# Fitting a helical minibinder to ribosomal protein uL29c

How does a binder grip a surface that is both greasy and positively charged? This mostly helical site on large ribosomal subunit protein uL29c sets a phenylalanine and a leucine among lysines and arginines. A partner has to cover the hydrophobic groups while leaving the charges with water or counter-charges.

Target sequence: MTLPKILDVIQMDDSSLSEEIIAIKRQLFDLRLKRATRQDFKPHLFKHSKHRLAQLLTVEKSRAQSN

Starting binder, 88 residues: MSEAERLVNRAARRFIARVERERRREAEEGLEGSPEEQRAQLRRKIRRQRDIVRRQLRRLGGPEAAREAVERFDRRMRIYREFLDDLQ

Predicted structure:
Amino acid sequence: MTLPKILDVIQMDDSSLSEEIIAIKRQLFDLRLKRATRQDFKPHLFKHSKHRLAQLLTVEKSRAQSN
Amino acid sequence: MSEAERLVNRAARRFIARVERERRREAEEGLEGSPEEQRAQLRRKIRRQRDIVRRQLRRLGGPEAAREAVERFDRRMRIYREFLDDLQ
């Protein structure tokens, strides 16, 4: 699995950015639920998803300030 | 994983899936309430499902099993509510 680079996020339009943020939040929810039920759990996916979300939120905040 | 634990996990998963279907249908039909109304509705649905889980596990394993089941169910519902709040 390859971690997304910030450059890929900067190129997203606003609609795609919003959709991806929602998708990552849902992925994190699924992982939190799996951890709570002691199901097969992949810690690297948790770290990857948190990092991805941080990148997306940074760009979202930057665009909101530009308006 | 115990039978009781498996039952609670299944009940929570089924409940979340049902709530998600209902919310999609309401959104598609233009019947969504305000965020506050949606949260209140969710709390009522959680309470009802919680009581069902409590009764089921009480029959299976008595008062201690019921108490443990409610704790597990509530933890899963907290994770779900936090997720939904985060989306807003």

All structures and binding effects described here are computed predictions, not measurements. Each mutant is compared with the parent, the best design so far, and its mutations are carried forward only if it becomes the new parent.

## 1. Arg72Met

Binder Arg72, in helix 3, has no steady contact with the target. If I had to sum up the prediction for Arg72Met in a word, it'd be "better", and this mutant becomes the parent.

Met72 makes no steady contact either. Elsewhere, binder Met1 and Arg13 now rest against target Arg38 and Gln39 respectively, and binder Asn9 hydrogen-bonds to the backbone of target Thr37. The benefit may therefore be indirect.

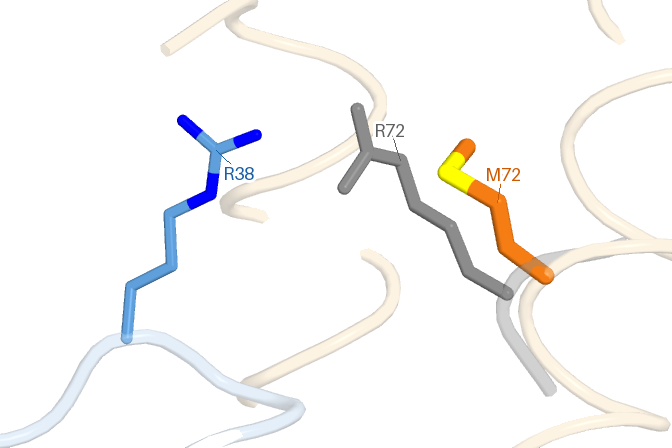
Arg72Met, with the old side chain gray, the new one orange and target Arg38 blue. Throughout, dashed lines are the polar contacts of just the one model drawn; the description keeps to bonds found in a majority of the models.

## 2. Arg13Tyr + Tyr80Phe

Binder Arg13, in helix 1, touches target Thr37 and Gln39, hydrogen-bonding to the latter. Binder Tyr80, in helix 3, lies against target Phe29. Introducing both mutations raises the predicted affinity, and the pair is carried forward.

Tyr13 keeps the arginine's contacts, adds target Leu33 and gains a hydrogen bond to Thr37, while Phe80 stays on Phe29. Tyrosine plausibly suits a spot where greasy and polar groups meet, but this mutant cannot separate the two contributions.

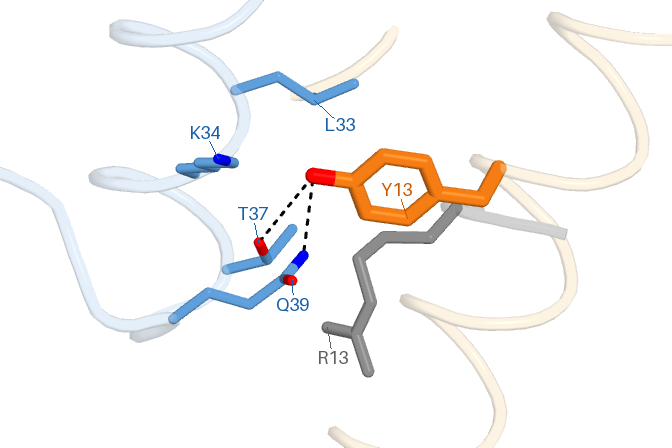
Arg13Tyr with target Leu33, Lys34, Thr37 and Gln39.

## 3. Met72Tyr

The parent's Met72 has no regular partner on the target. Following Met72Tyr, predicted binding is greatly reduced. No reliable bound arrangement emerges, and the contacts do not explain why this position matters.

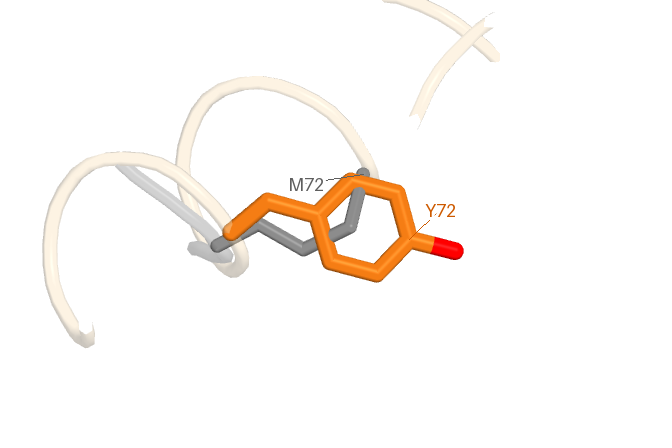
Met72Tyr superimposed on the parent's pose, with no target residue near enough to draw.

## 4. Phe83Ile

Binder Phe83, in helix 3, nestles against target Lys25, Arg26 and Phe29. In brief, the prediction for Phe83Ile is "much worse". The mutant cannot be placed on the target with confidence. Isoleucine is hydrophobic too, but probably lacks the reach and flat face needed to span these residues.

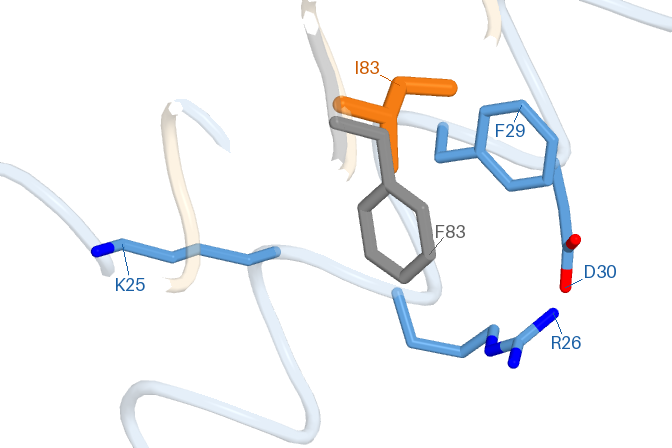
Phe83Ile overlaid on the parent's pose, with target Lys25, Arg26, Phe29 and Asp30.

## 5. Glu20Trp + Arg76His

Binder Glu20, in helix 1, forms a salt bridge with target Arg26. Binder Arg76, in helix 3, lies along target Leu33 and Thr37 and hydrogen-bonds to the backbone of Ala36. Introducing this pair lowers the computed affinity.

Trp20 trades the salt bridge for packing against target Ile22 and Arg26, while His76 keeps its packing but loses the hydrogen bond. Binder Glu5, Asn9 and Tyr13 also lose packing around target Thr37 and Arg38. New contacts elsewhere apparently fail to compensate, and either mutation could be responsible.

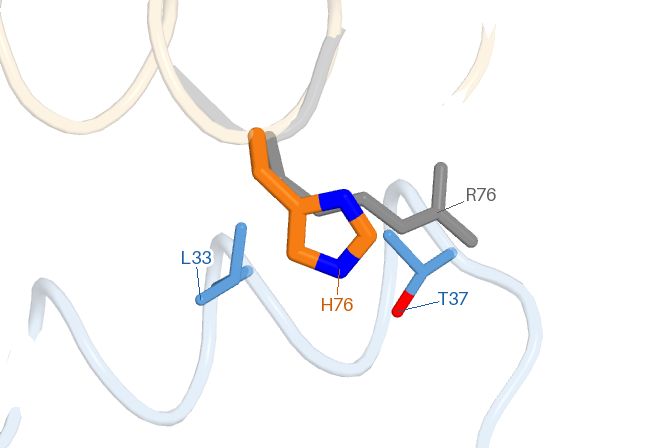
Arg76His with target Leu33 and Thr37, the parent overlaid on the mutant's pose.

## 6. Phe83Tyr

This mutation adds a hydroxyl to the binder ring that meets target Lys25, Arg26 and Phe29. Following Phe83Tyr, modelled binding is enhanced, and the mutant becomes the parent.

Tyr83 touches the same three residues, and some packing elsewhere disappears, so contacts alone do not explain the gain. A polar tip may suit the charged surroundings while preserving the ring's fit.

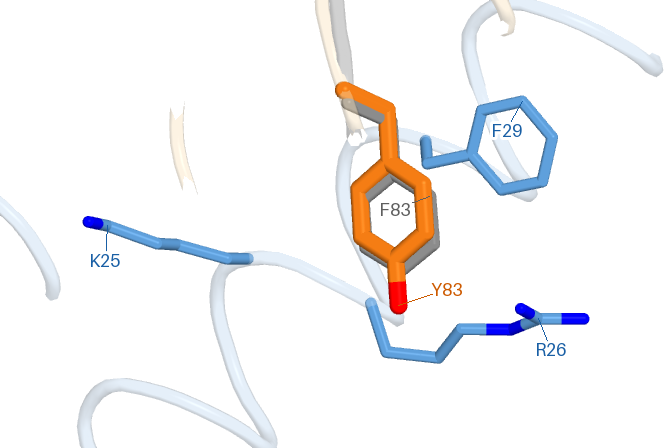
Phe83Tyr with target Lys25, Arg26 and Phe29.

## 7. Phe80His

Binder Phe80 sits against target Phe29. If I had to sum up Phe80His, the predicted verdict would be "far worse". No dependable complex is found. Histidine is smaller and more polar than phenylalanine or tyrosine, so it probably covers the target's ring poorly.

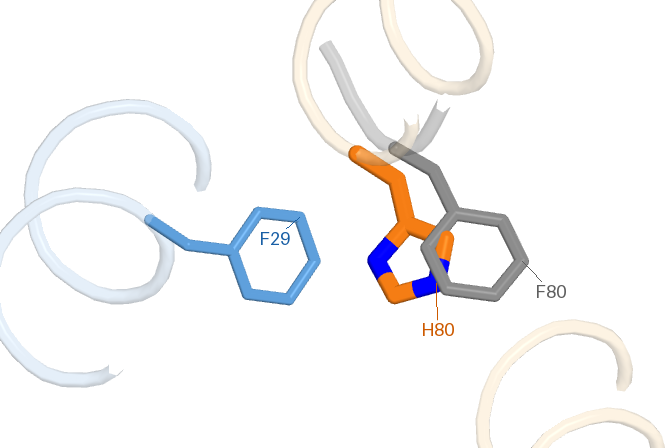
Phe80His superimposed on the parent's pose, with target Phe29.

## 8. Glu20Ala

Binder Glu20 pairs its negative charge with target Arg26. Introducing Glu20Ala sharply lowers the predicted affinity. The binder's placement becomes uncertain. Alanine favors helices but cannot form a salt bridge, which suggests that the charge pair is an anchor.

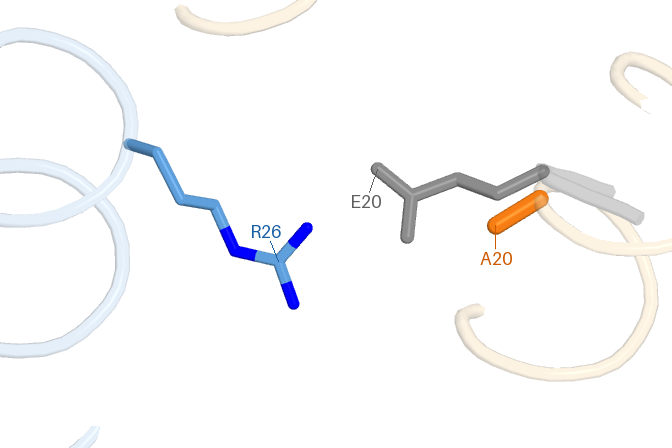
Glu20Ala with target Arg26.

## 9. Asn9Pro

Binder Asn9, in helix 1, rests on target Thr37. Following Asn9Pro, computed binding is greatly reduced.

Pro9 still touches Thr37, but binder Tyr13 loses its packing there and its hydrogen bond to target Gln39. Proline lacks the backbone NH that helices use for hydrogen bonding, so it may distort this stretch and shift the tyrosine one turn along.

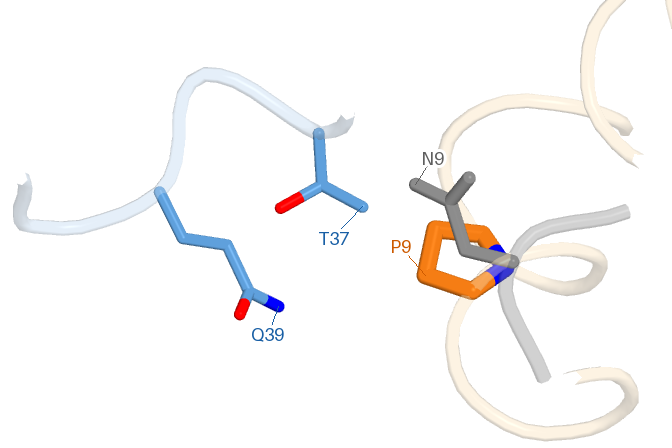
Asn9Pro with target Thr37 and Gln39.

## 10. Ile16Val + Arg76His

Binder Ile16, in helix 1, touches target Phe29, while binder Arg76 contacts target Leu33, Thr37 and the Ala36 backbone. Put briefly, the prediction for this pair is "much worse".

Val16 still reaches Phe29, and His76 touches all three of the arginine's partners, but without the hydrogen bond to Ala36. Shorter side chains may loosen the fit, although neither mutation is tested alone.

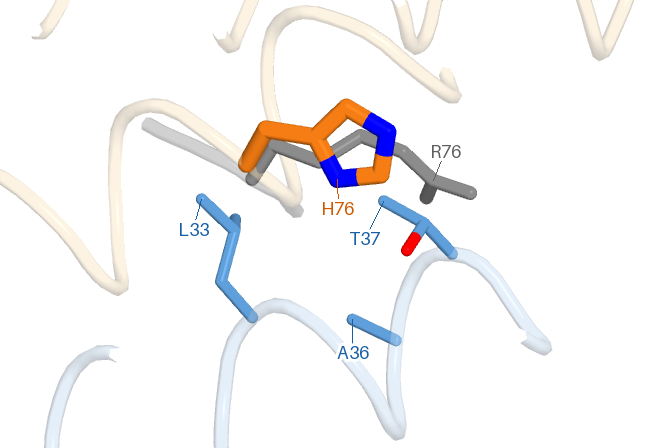
Arg76His with target Leu33, Ala36 and Thr37.

## 11. Glu20Lys

This mutation reverses the charge of binder Glu20, the partner of target Arg26. Introducing it lowers the expected affinity by a wide margin. Lys20 only grazes target Phe29, and the salt bridge is gone. Repulsion from Arg26 probably adds to that loss.

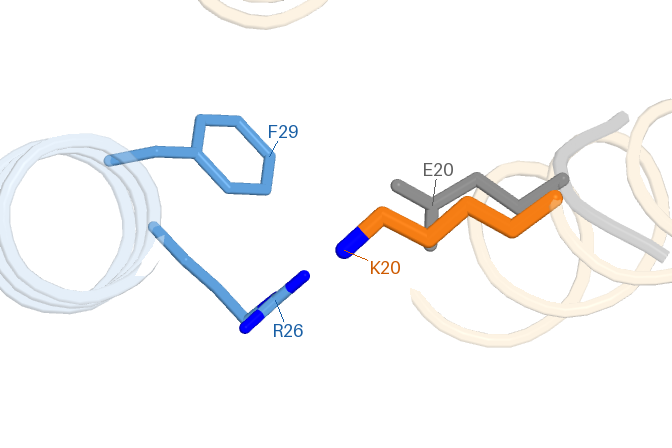
Glu20Lys with target Arg26 and Phe29.

## 12. Tyr83Trp

Binder Tyr83 lies across target Lys25, Arg26 and Phe29. Following Tyr83Trp, predicted binding drops steeply. No convincing bound structure results. The fused rings may be too bulky for a space that accepts phenylalanine and tyrosine.

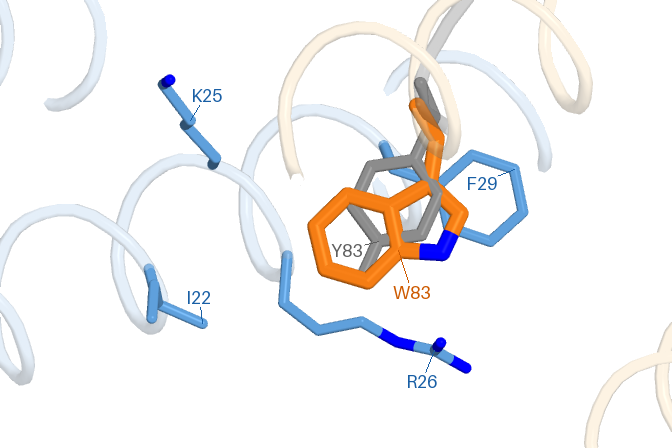
Tyr83Trp overlaid on the parent's pose, with target Ile22, Lys25, Arg26 and Phe29.

## 13. Glu20Asn + Tyr83His

Binder Glu20 and Tyr83 both contact target Arg26, and the tyrosine also covers Lys25 and Phe29. My short summary of the computed result is "far worse".

Asn20 has no lasting target contact, and His83 keeps Arg26 and Phe29 but loses Lys25. The missing charge, the smaller ring or both could account for the decline.

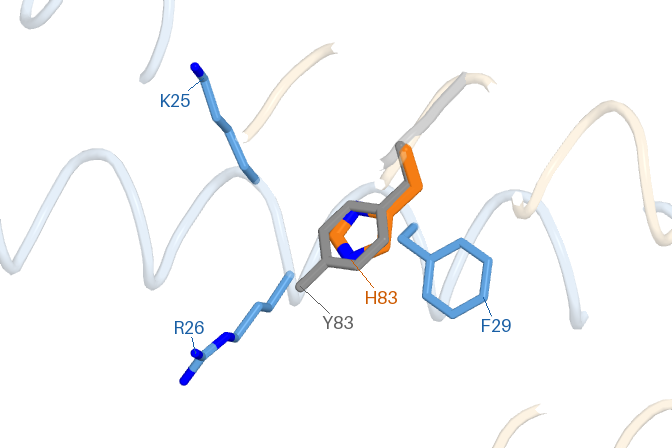
Tyr83His with target Lys25, Arg26 and Phe29.

## 14. Tyr13Arg + Glu32Gly

Binder Tyr13 covers target Leu33 and Thr37 and hydrogen-bonds to Gln39. Binder Glu32, in a loop, has no steady target contact. Introducing the pair greatly lowers the modelled affinity.

Arg13 merely brushes Leu33 and Gln39, and Gly32 finds no partner. Losing the ring is a plausible cause, but a more flexible loop could also contribute.

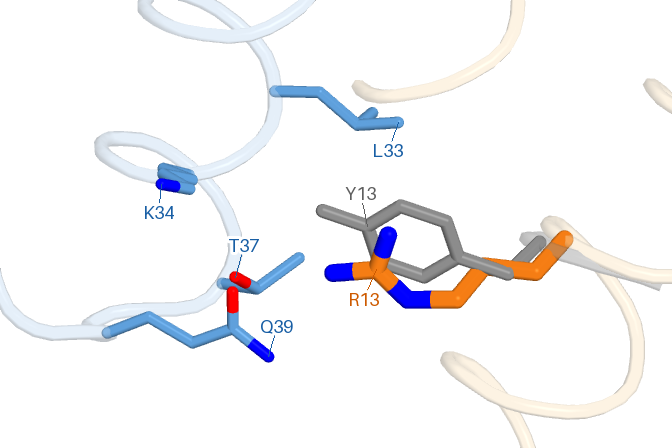
Tyr13Arg with target Leu33, Lys34, Thr37 and Gln39.

## 15. Asp86Glu

Binder Asp86, in helix 3, holds target Lys25 through packing, a backbone hydrogen bond and a salt bridge. Following Asp86Glu, predicted binding is essentially unaltered, and the parent stays. Glu86 retains everything but the salt bridge, suggesting that this charge pair contributes little.

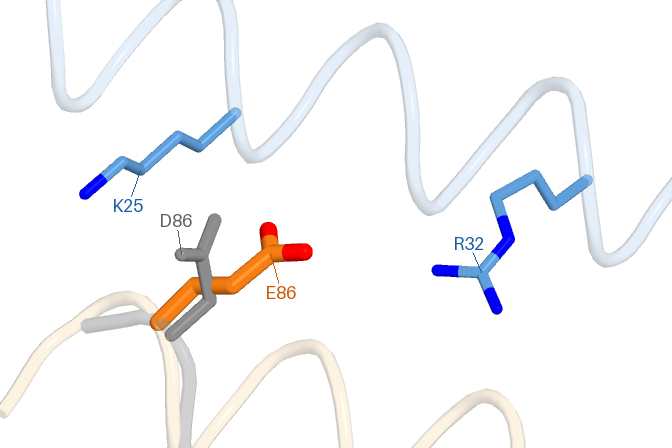
Asp86Glu with target Lys25 and Arg32.

## 16. Asn9Thr

The parent's Asn9 sits against target Thr37. In a word, the prediction for Asn9Thr is "worse".

Thr9 keeps that contact, but binder Tyr13 slips off Thr37 and binder Arg76 loses its hydrogen bond to target Ala36. Threonine branches close to the backbone and may disturb how the helix sits.

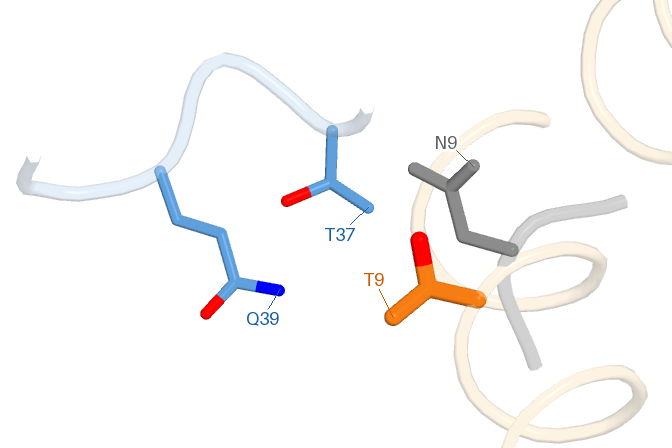
Asn9Thr with target Thr37 and Gln39.

## 17. Glu20Leu

Here a hydrophobic side chain replaces the binder glutamate that pairs with target Arg26. Introducing Glu20Leu sharply lowers the predicted affinity. Leu20 makes only glancing contact with Arg26, and extra packing elsewhere seems unable to replace the salt bridge.

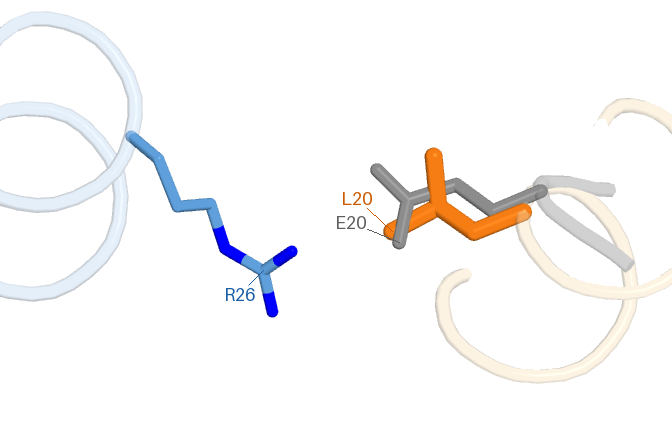
Glu20Leu with target Arg26.

## What this target wants from a binder

The best design overall is mutant 6, which carries Arg13Tyr + Arg72Met + Tyr80Phe + Phe83Tyr. It is predicted to bind far better than the starting binder, with a confidently modelled interface.

Final sequence: MSEAERLVNRAAYRFIARVERERRREAEEGLEGSPEEQRAQLRRKIRRQRDIVRRQLRRLGGPEAAREAVEMFDRRMRIFREYLDDLQ

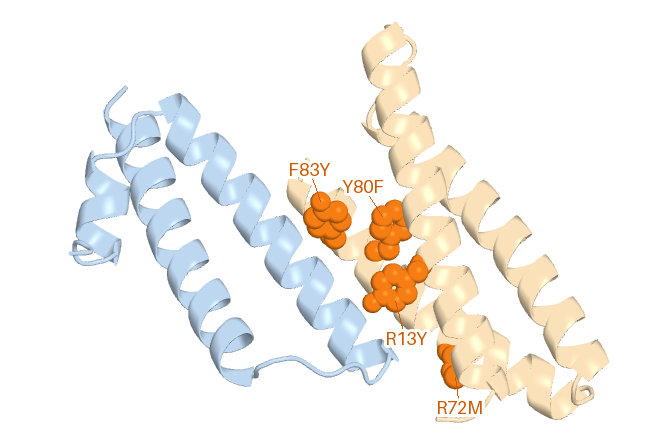
The final complex, with the target pale blue, the binder pale orange and side chains that differ from the start as orange spheres.

The predictions favor hydrophobic cover for target Phe29, supplied by binder Ile16, Ile79 and Phe80, together with a six-membered aromatic ring at position 83, preferably tyrosine. Beside this patch they favor binder Glu20 opposite target Arg26, since every mutant lacking that glutamate fares worse. Position 86, facing target Lys25, accepts either acidic residue.

Around target Leu33 to Gln39, the favored binder residues are Asn9, Tyr13 and Arg76, which together combine packing with hydrogen bonding, though the evidence for the last two comes from double mutants. Methionine is preferred at binder position 72 despite having no steady contact.

In the binder, the predictions argue against proline or threonine at 9, a neutral or positive residue at 20, tyrosine at 72, histidine at 80, and isoleucine or tryptophan at 83.